# Side-chain preferences of a minibinder against phospholipase A2

Target, phospholipase A2: AESPGTGAGPAGSISLFPALALAGGNLLQFGVMIEKATGKLAALHYNDYGCYCGIGGSKQPVDQTDWCCHAHDCCYGRMAELGCDPKIEKYDFSVTRNNIVCAGRTECQRLTCDCDKTAALCFRGNASTYNRKYAHYPNKLCKGPTPPC

Starting binder: NEEEMKRILGEDYDAFVKVFSATPPEVLEKMISALENGEDALDTGTKLLKEDPKLLGPLMYFVEFVRKYGKEVTAKFLTMVLEAKRAAQ

Predicted complex (target, then binder):
């Protein structure tokens, strides 16, 4: 017997986690900020770190540095909800002795810079627990539930 | 040449050689061409990243290299790496 209920499946089933991962921004500009804040080349030290630093992210963050990346992904998701596109927001910033000063012509530019600033300072603040074993970490080793934003 | 680049890059030399040696030759050619045409490195990197997100690593190094050492040094270094890759084929 054929079921007549071919009602619309969940069209555009929107998972909060894939949507937040897809809201990743222009990491090249972010990488420059990270290097200025931490003294470390972002491409070497923070790309593909743990489960959240890099493109995408799921499962439990492996340490405090990885939690910085989870929060950054969430921040970009909030920018997307506000109608900003962090992938194309070009901002200006300067690094002082203990702070990053964001500048931008639009609110979206300034807000995107704030997301990046928060993460860069988070990386610097957690440098003491950074562990090289999580650099270039295989995604398949990530375990546990995915924390909500 | 290699010795001059080691002197200029110092401790960074090994990391940059490793990354760009593993970068596909066609991507290195695009990077070099962009620099020779006077293009901004962040703009070039953003464009290439949109075309292929798997290039994030090499493109981060590219942007950071240009920022730290300038377009001329970067173009010379990338050309040296590209020529070495071609000679090894």
């Amino acid at each position: 017997a054929e079921s007549p209920g071919t009602g619309a499946g969940p069209a555009g089933s929107i998972s909060l986690f894939p949507a937040l991962a897809l809201a990743g921004g222009n990491l090249l500009q972010f990488g420059v900020m990270i290097e200025k804040a931490t003294g470390k080349l972002a491409a070497l030290h923070y790309n593909d770190y743990g489960c959240y630093c890099g493109i995408g992210g799921s499962k439990q963050p492996v340490d405090q540095t990885d939690w910085c990346c989870h929060a950054h992904d969430c921040c970009y998701g909030r920018m997307a909800e506000l109608g900003c596109d962090p992938k194309i927001e070009k901002y200006d910033f300067s690094v002082t002795r203990n702070n990053i000063v964001c500048a931008g012509r639009t609110e979206c530019q300034r807000l995107t810079c704030d997301c990046d600033k928060t993460a860069a300072l988070c990386f610097r603040g957690n440098a003491s627990t950074y562990n090289r074993k999580y650099a270039h970490y295989p995604n398949k080793l990530c375990k546990g539930p995915t924390p909500p934003c | 040449n290699e010795e001059e680049m080691k002197r200029i890059l110092g401790e960074d030399y090994d990391a940059f050689v490793k990354v760009f040696s593993a970068t596909p030759p066609e991507v290195l050619e695009k990077m070099i061409s962009a620099l020779e045409n006077g293009e901004d490195a962040l703009d070039t990197g953003t464009k290439l990243l949109k075309e292929d997100p798997k290039l994030l690593g090499p493109l981060m190094y590219f942007v950071e290299f240009v920022r730290k050492y300038g377009k001329e040094v970067t173009a010379k270094f990338l050309t040296m790496v590209l020529e070495a890759k071609r000679a090894a084929q």

All complexes were modeled, and every outcome is a prediction drawn from them rather than a measurement.

## 1. Positions 42, 61 and 67

Glutamate in place of Leu42, tryptophan in place of Tyr61 and valine in place of Arg67 together came out ahead in the prediction, making this mutant the running best. Val67 gave up a salt bridge to target Glu35 but removed a positive charge beside target Lys36, possibly easing repulsion. Trp61 still lay against target Ala43 and Leu44, while Glu42 lost leucine's contact with target Leu28. No single mutation could be credited.

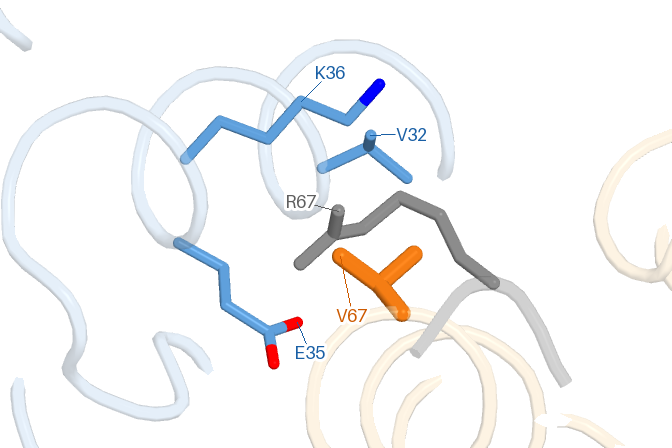
Valine (orange) in place of Arg67 (gray), with target Val32, Glu35 and Lys36 (blue). In every panel, a dashed line is a polar contact in that particular model; only those that persist from model to model count as bonds in the text.

## 2. Positions 46, 49 and 64

Tryptophan in place of Thr46, with phenylalanine in place of both Leu49 and Glu64, was computed to be strongly unfavorable. The complex could not be modeled reliably. Glu64 had hydrogen-bonded to the backbone of target Ala42 and Ala43, which a phenylalanine side chain cannot do, although the added bulk elsewhere may also have mattered.

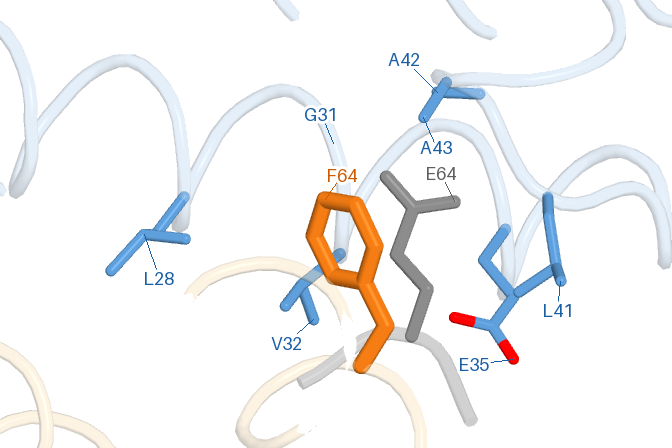
Phenylalanine in place of Glu64, with target Leu41, Ala42 and Ala43.

## 3. Position 42

Leucine in place of Glu42 left the prediction essentially unchanged, and glutamate stayed. Leucine reached target Leu28 as well as Gln29, but this extra hydrophobic contact brought no evident benefit.

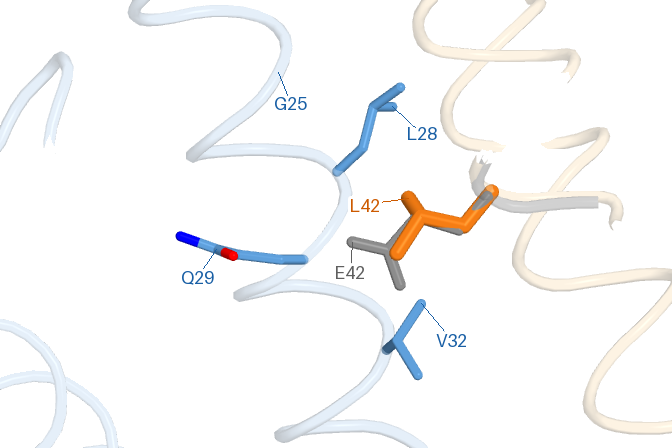
Leucine in place of Glu42, with target Leu28 and Gln29.

## 4. Position 61

With leucine in place of Trp61, the mutant was predicted to bind more tightly and became the running best. Leu61 kept target Ala43 and Leu44 and added Leu41, while binder Ala15 met target Leu44. The smaller aliphatic side chain may have let the binder settle more closely onto this hydrophobic patch.

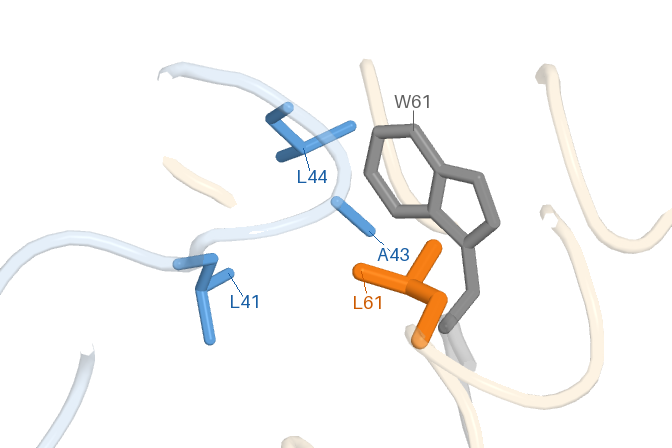
Leucine in place of Trp61, with target Leu41, Ala43 and Leu44.

## 5. Position 64

Aspartate in place of Glu64 was expected to hurt. The hydrogen bonds to the backbone of target Ala42 and Ala43 survived, but binder Phe16 left target Leu41 and binder Asp43 lost its salt bridge to target Lys90. Keeping those bonds with a shorter side chain may have shifted the binder.

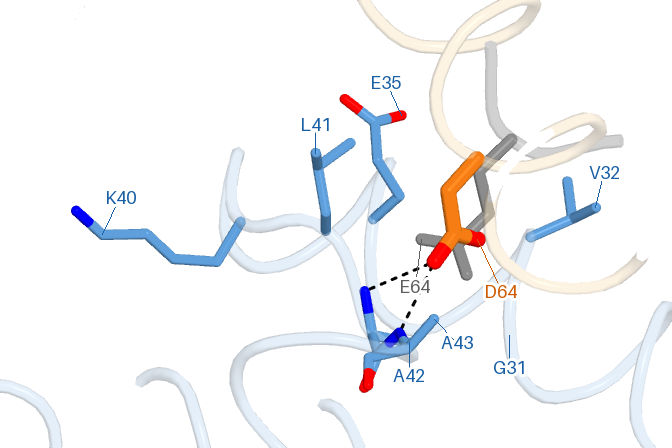
Aspartate in place of Glu64, with target Leu41, Ala42 and Ala43.

## 6. Positions 9, 46 and 56

Phenylalanine in place of both Leu9 and Leu56, with glutamine in place of Thr46, had a negative predicted effect. Phe9 made no lasting contact, Phe56 still met target Leu27, and Gln46 hydrogen-bonded to the backbone of target Gly24. Contacts lost elsewhere, including the salt bridge to target Lys90, may have outweighed that bond.

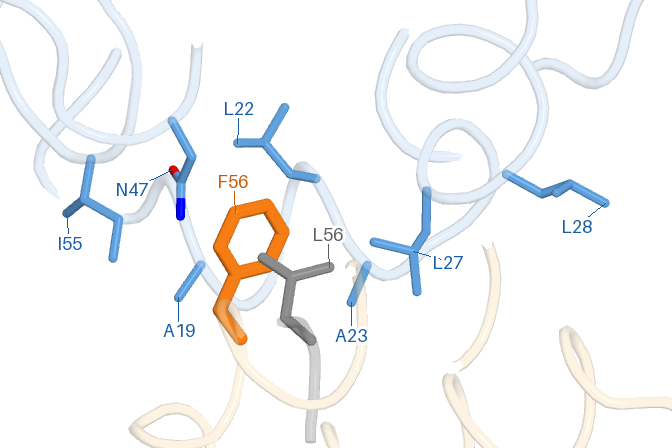
Phenylalanine in place of Leu56, with target Ala23, Leu27 and Leu28.

## 7. Position 15

Isoleucine in place of Ala15 came out behind in the prediction. Both residues rested on target Leu44, but binder Asp12 parted from target Leu41. The branched side chain may have been too bulky where a methyl group already reached the target.

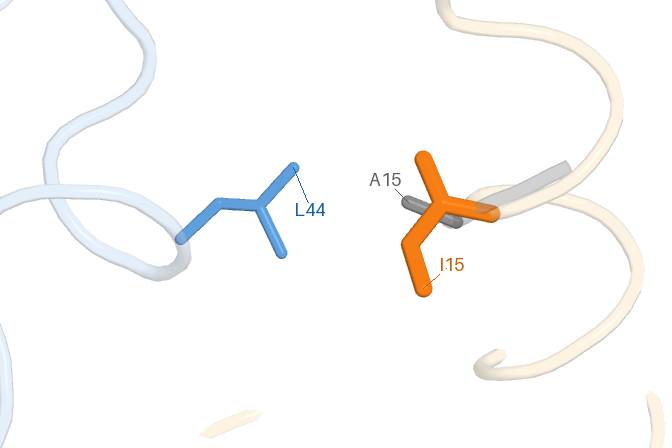
Isoleucine in place of Ala15, with target Leu44.

## 8. Position 42

The mutant with lysine in place of Glu42 was predicted to bind more weakly. Lys42 still touched target Gln29, but binder Asp12 and Leu61 both lost target Leu41. A positive charge near target Lys90 may have been unwelcome, though the contacts showed no direct repulsion.

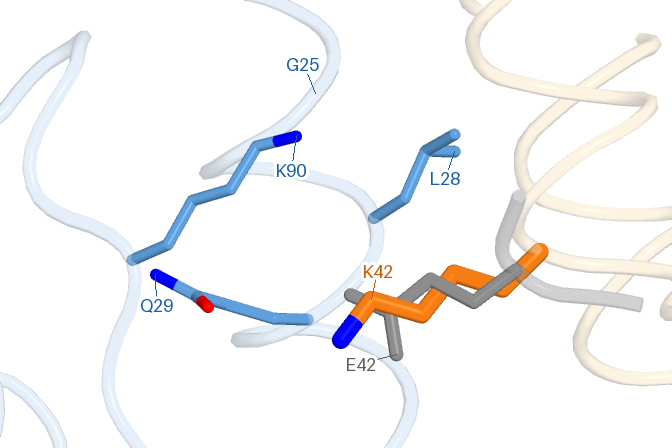
Lysine in place of Glu42, with target Gln29 and Lys90.

## 9. Positions 11, 49 and 56

Aspartate in place of Glu11, phenylalanine in place of Leu49 and methionine in place of Leu56 were together computed to be unfavorable. Position 11 had no stable target contact either way. Leu49 had covered target Ala23 and Gly24, whereas Phe49 only grazed Ala23, and Met56 lost target Leu27. Looser packing at either position was a plausible cause.

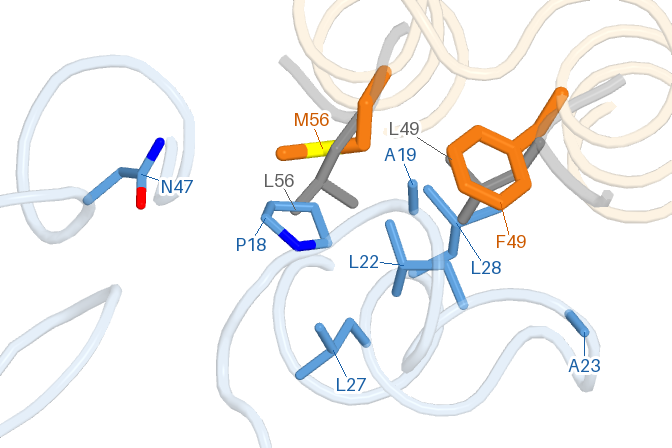
Methionine in place of Leu56 and phenylalanine in place of Leu49, with target Ala23 and Leu27.

## 10. Position 56

For glutamate in place of Leu56, the predicted effect was negative. Packing against target Leu27 gave way to glancing contacts with target Pro18, Leu20, Leu27 and Ile55. These nonpolar surroundings probably offered a carboxylate little in return for shedding its water.

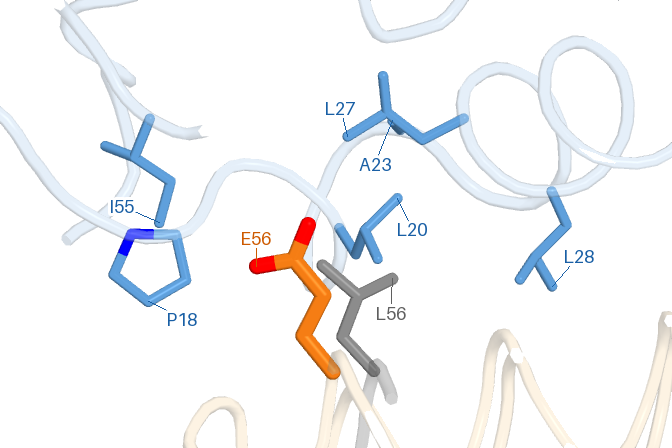
Glutamate in place of Leu56, with target Pro18, Leu20, Leu27 and Ile55.

## 11. Position 53

Alanine in place of Pro53 was computed to be roughly neutral and was not kept. Either residue in this binder loop leaned on target Leu20, suggesting that the proline ring was dispensable for the contact.

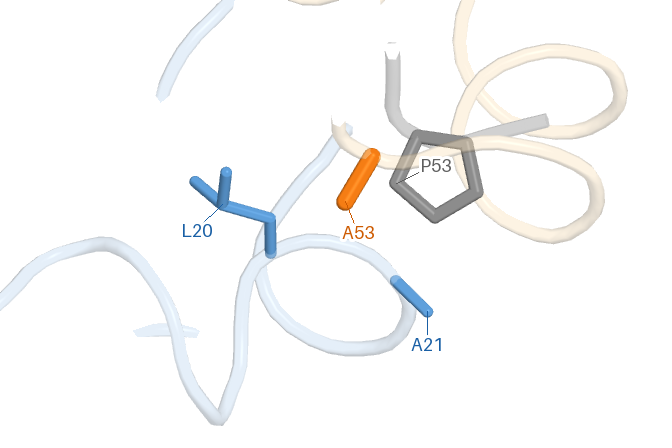
Alanine in place of Pro53, with target Leu20 and Ala21.

## 12. Position 68

Arginine in place of Lys68 was expected to help and entered the running best. Lysine had merely rested against target Glu35. Arginine formed a salt bridge with it, hydrogen-bonded to the backbone of target Gly39 and touched target Leu41. Its broad guanidinium group probably let it engage the target's helix and adjoining loop at once.

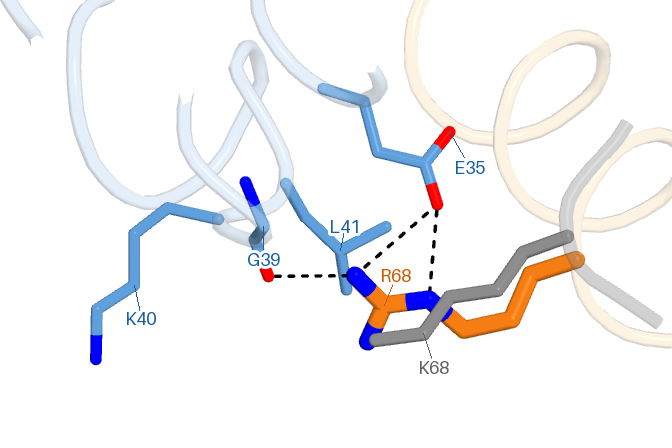
Arginine in place of Lys68, with target Glu35, Gly39 and Leu41.

## 13. Position 42

Leucine in place of Glu42, now alongside Leu61 and Arg68, came out level in the prediction, so glutamate remained. Binder Leu42 and Leu59 both gained target Leu28, again suggesting that further packing there added little.

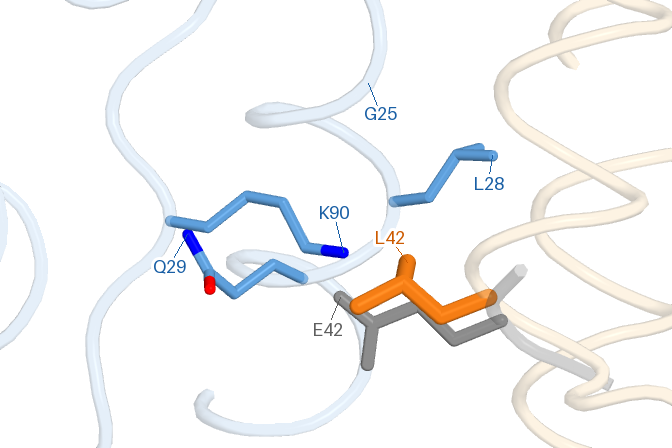
Leucine in place of Glu42, with target Leu28, Gln29 and Lys90.

## 14. Positions 15, 57 and 67

Lysine in place of Ala15, asparagine in place of Gly57 and alanine in place of Val67 were jointly expected to hurt. Asn57 gained a hydrogen bond to target Asn47, and Ala67 kept target Val32. Lys15 put a long, charged side chain against target Leu44, a possible liability that this mutant did not isolate.

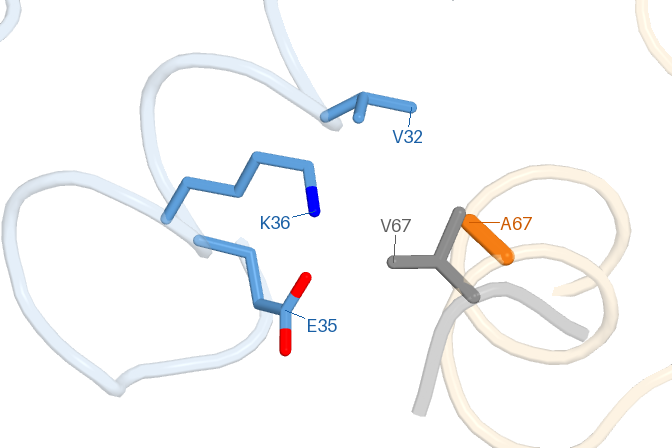
Alanine in place of Val67, with target Val32, Glu35 and Lys36.

## 15. Position 67

Serine in place of Val67 made no appreciable predicted difference, and the running best stood. Serine only brushed target Val32, Glu35 and Lys36, so valine's firmer contact with Val32 apparently contributed little.

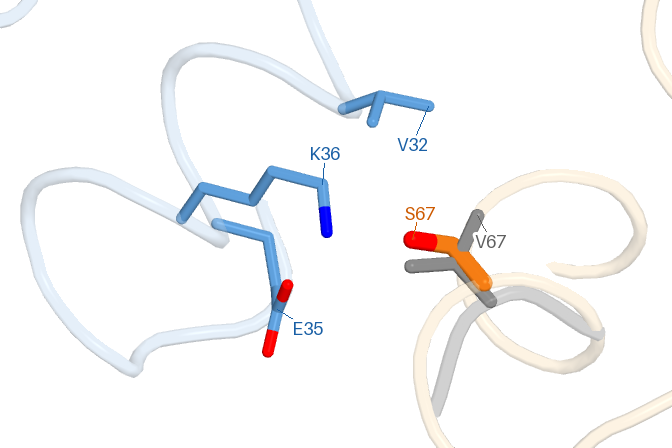
Serine in place of Val67, with target Val32, Glu35 and Lys36.

## 16. Position 42

Aspartate in place of Glu42 was computed to be unfavorable. It traded packing against target Gln29 for a salt bridge to target Lys90, while binder Leu49 lost target Leu28. Since uncharged leucine had matched glutamate, reaching Gln29 may have mattered more than carrying a negative charge.

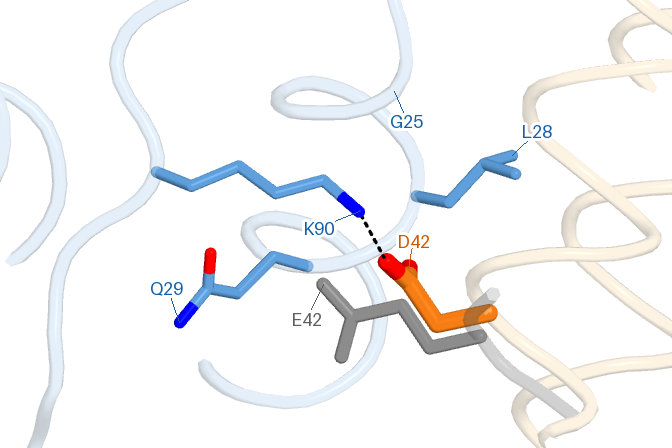
Aspartate in place of Glu42, with target Gln29 and Lys90.

## 17. Positions 16, 19 and 67

Isoleucine in place of Phe16, methionine in place of Val19 and serine in place of Val67 had a positive predicted effect, and all were carried forward. Ile16 kept target Leu41 but released Leu44, Met19 skimmed target Ala43 and Leu44, and Ser67 met target Val32. Binder Asp12 gained a hydrogen bond to target His45. Serine alone had been neutral, which pointed toward positions 16 and 19 without separating them.

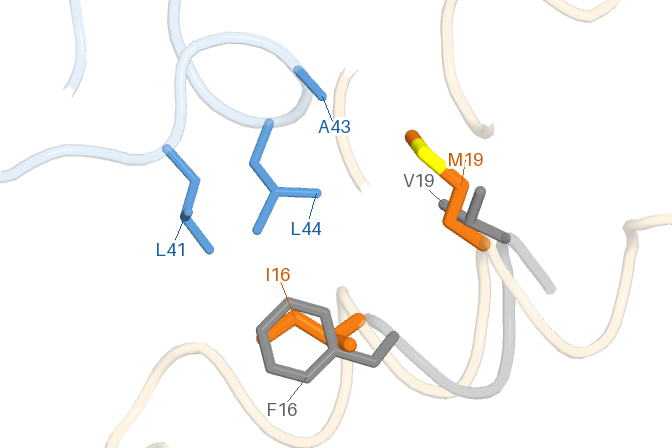
Isoleucine in place of Phe16 and methionine in place of Val19, with target Leu41, Ala43 and Leu44.

## 18. Positions 15, 45 and 49

Lysine in place of Ala15, valine in place of Gly45 and alanine in place of Leu49 came out far behind in the prediction. Lys15 remained against target Leu44 and Val45 pressed on target Leu28, but Ala49 no longer reached target Ala23. Contacts with target Leu20, Gly25 and His45 also disappeared, suggesting that the combination disturbed the fit across the interface.

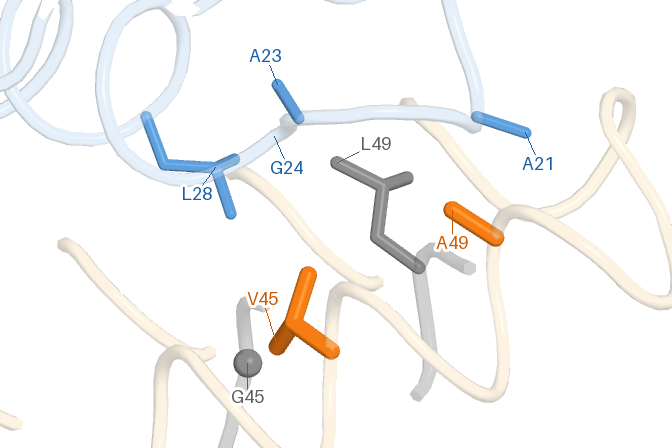
Alanine in place of Leu49 and valine in place of Gly45, with target Ala23 and Leu28.

## The overall best design and what the predictions favored

Mutant 17 was the overall best, far ahead of the starting binder in the prediction and with a confidently modeled interface.

Its sequence: NEEEMKRILGEDYDAIVKMFSATPPEVLEKMISALENGEDAEDTGTKLLKEDPKLLGPLMLFVEFVSRYGKEVTAKFLTMVLEAKRAAQ

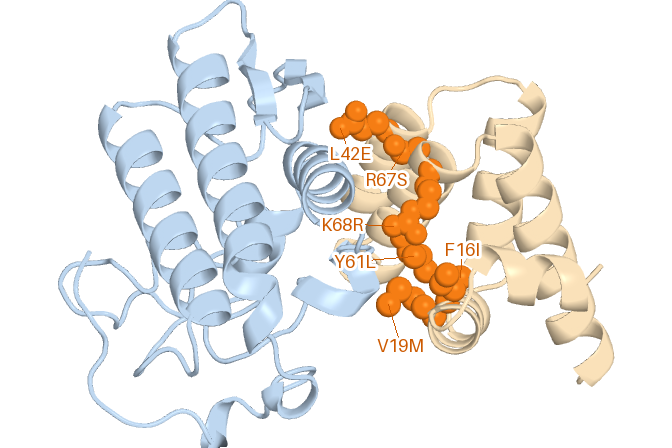
The final complex, with the target pale blue, the binder pale orange and side chains differing from the start as orange spheres.

The predictions favored a binder helix combining polar anchors with aliphatic packing. Glutamate at 64 bonded to the backbone of target Ala42 and Ala43, and arginine at 68 engaged target Glu35 and Gly39. Binder Leu56, Met60 and Val63 covered target Leu27 and Leu28, while leucine was preferred to tryptophan at 61, against target Ala43. From neighboring helices, a small Ala15 suited target Leu44, and Ile16, favored in combination with Met19, met target Leu41. Binder Leu49 rested on target Ala23, and every mutant that replaced it fell behind, though each carried other mutations.

There was latitude for glutamate or leucine at binder position 42, proline or alanine at 53, and valine or serine at 67. The predictions disfavored a shorter acid at 64, a carboxylate at 56, added bulk at 15, and lysine or aspartate at 42. A new hydrogen bond or salt bridge did not reliably compensate for packing lost elsewhere.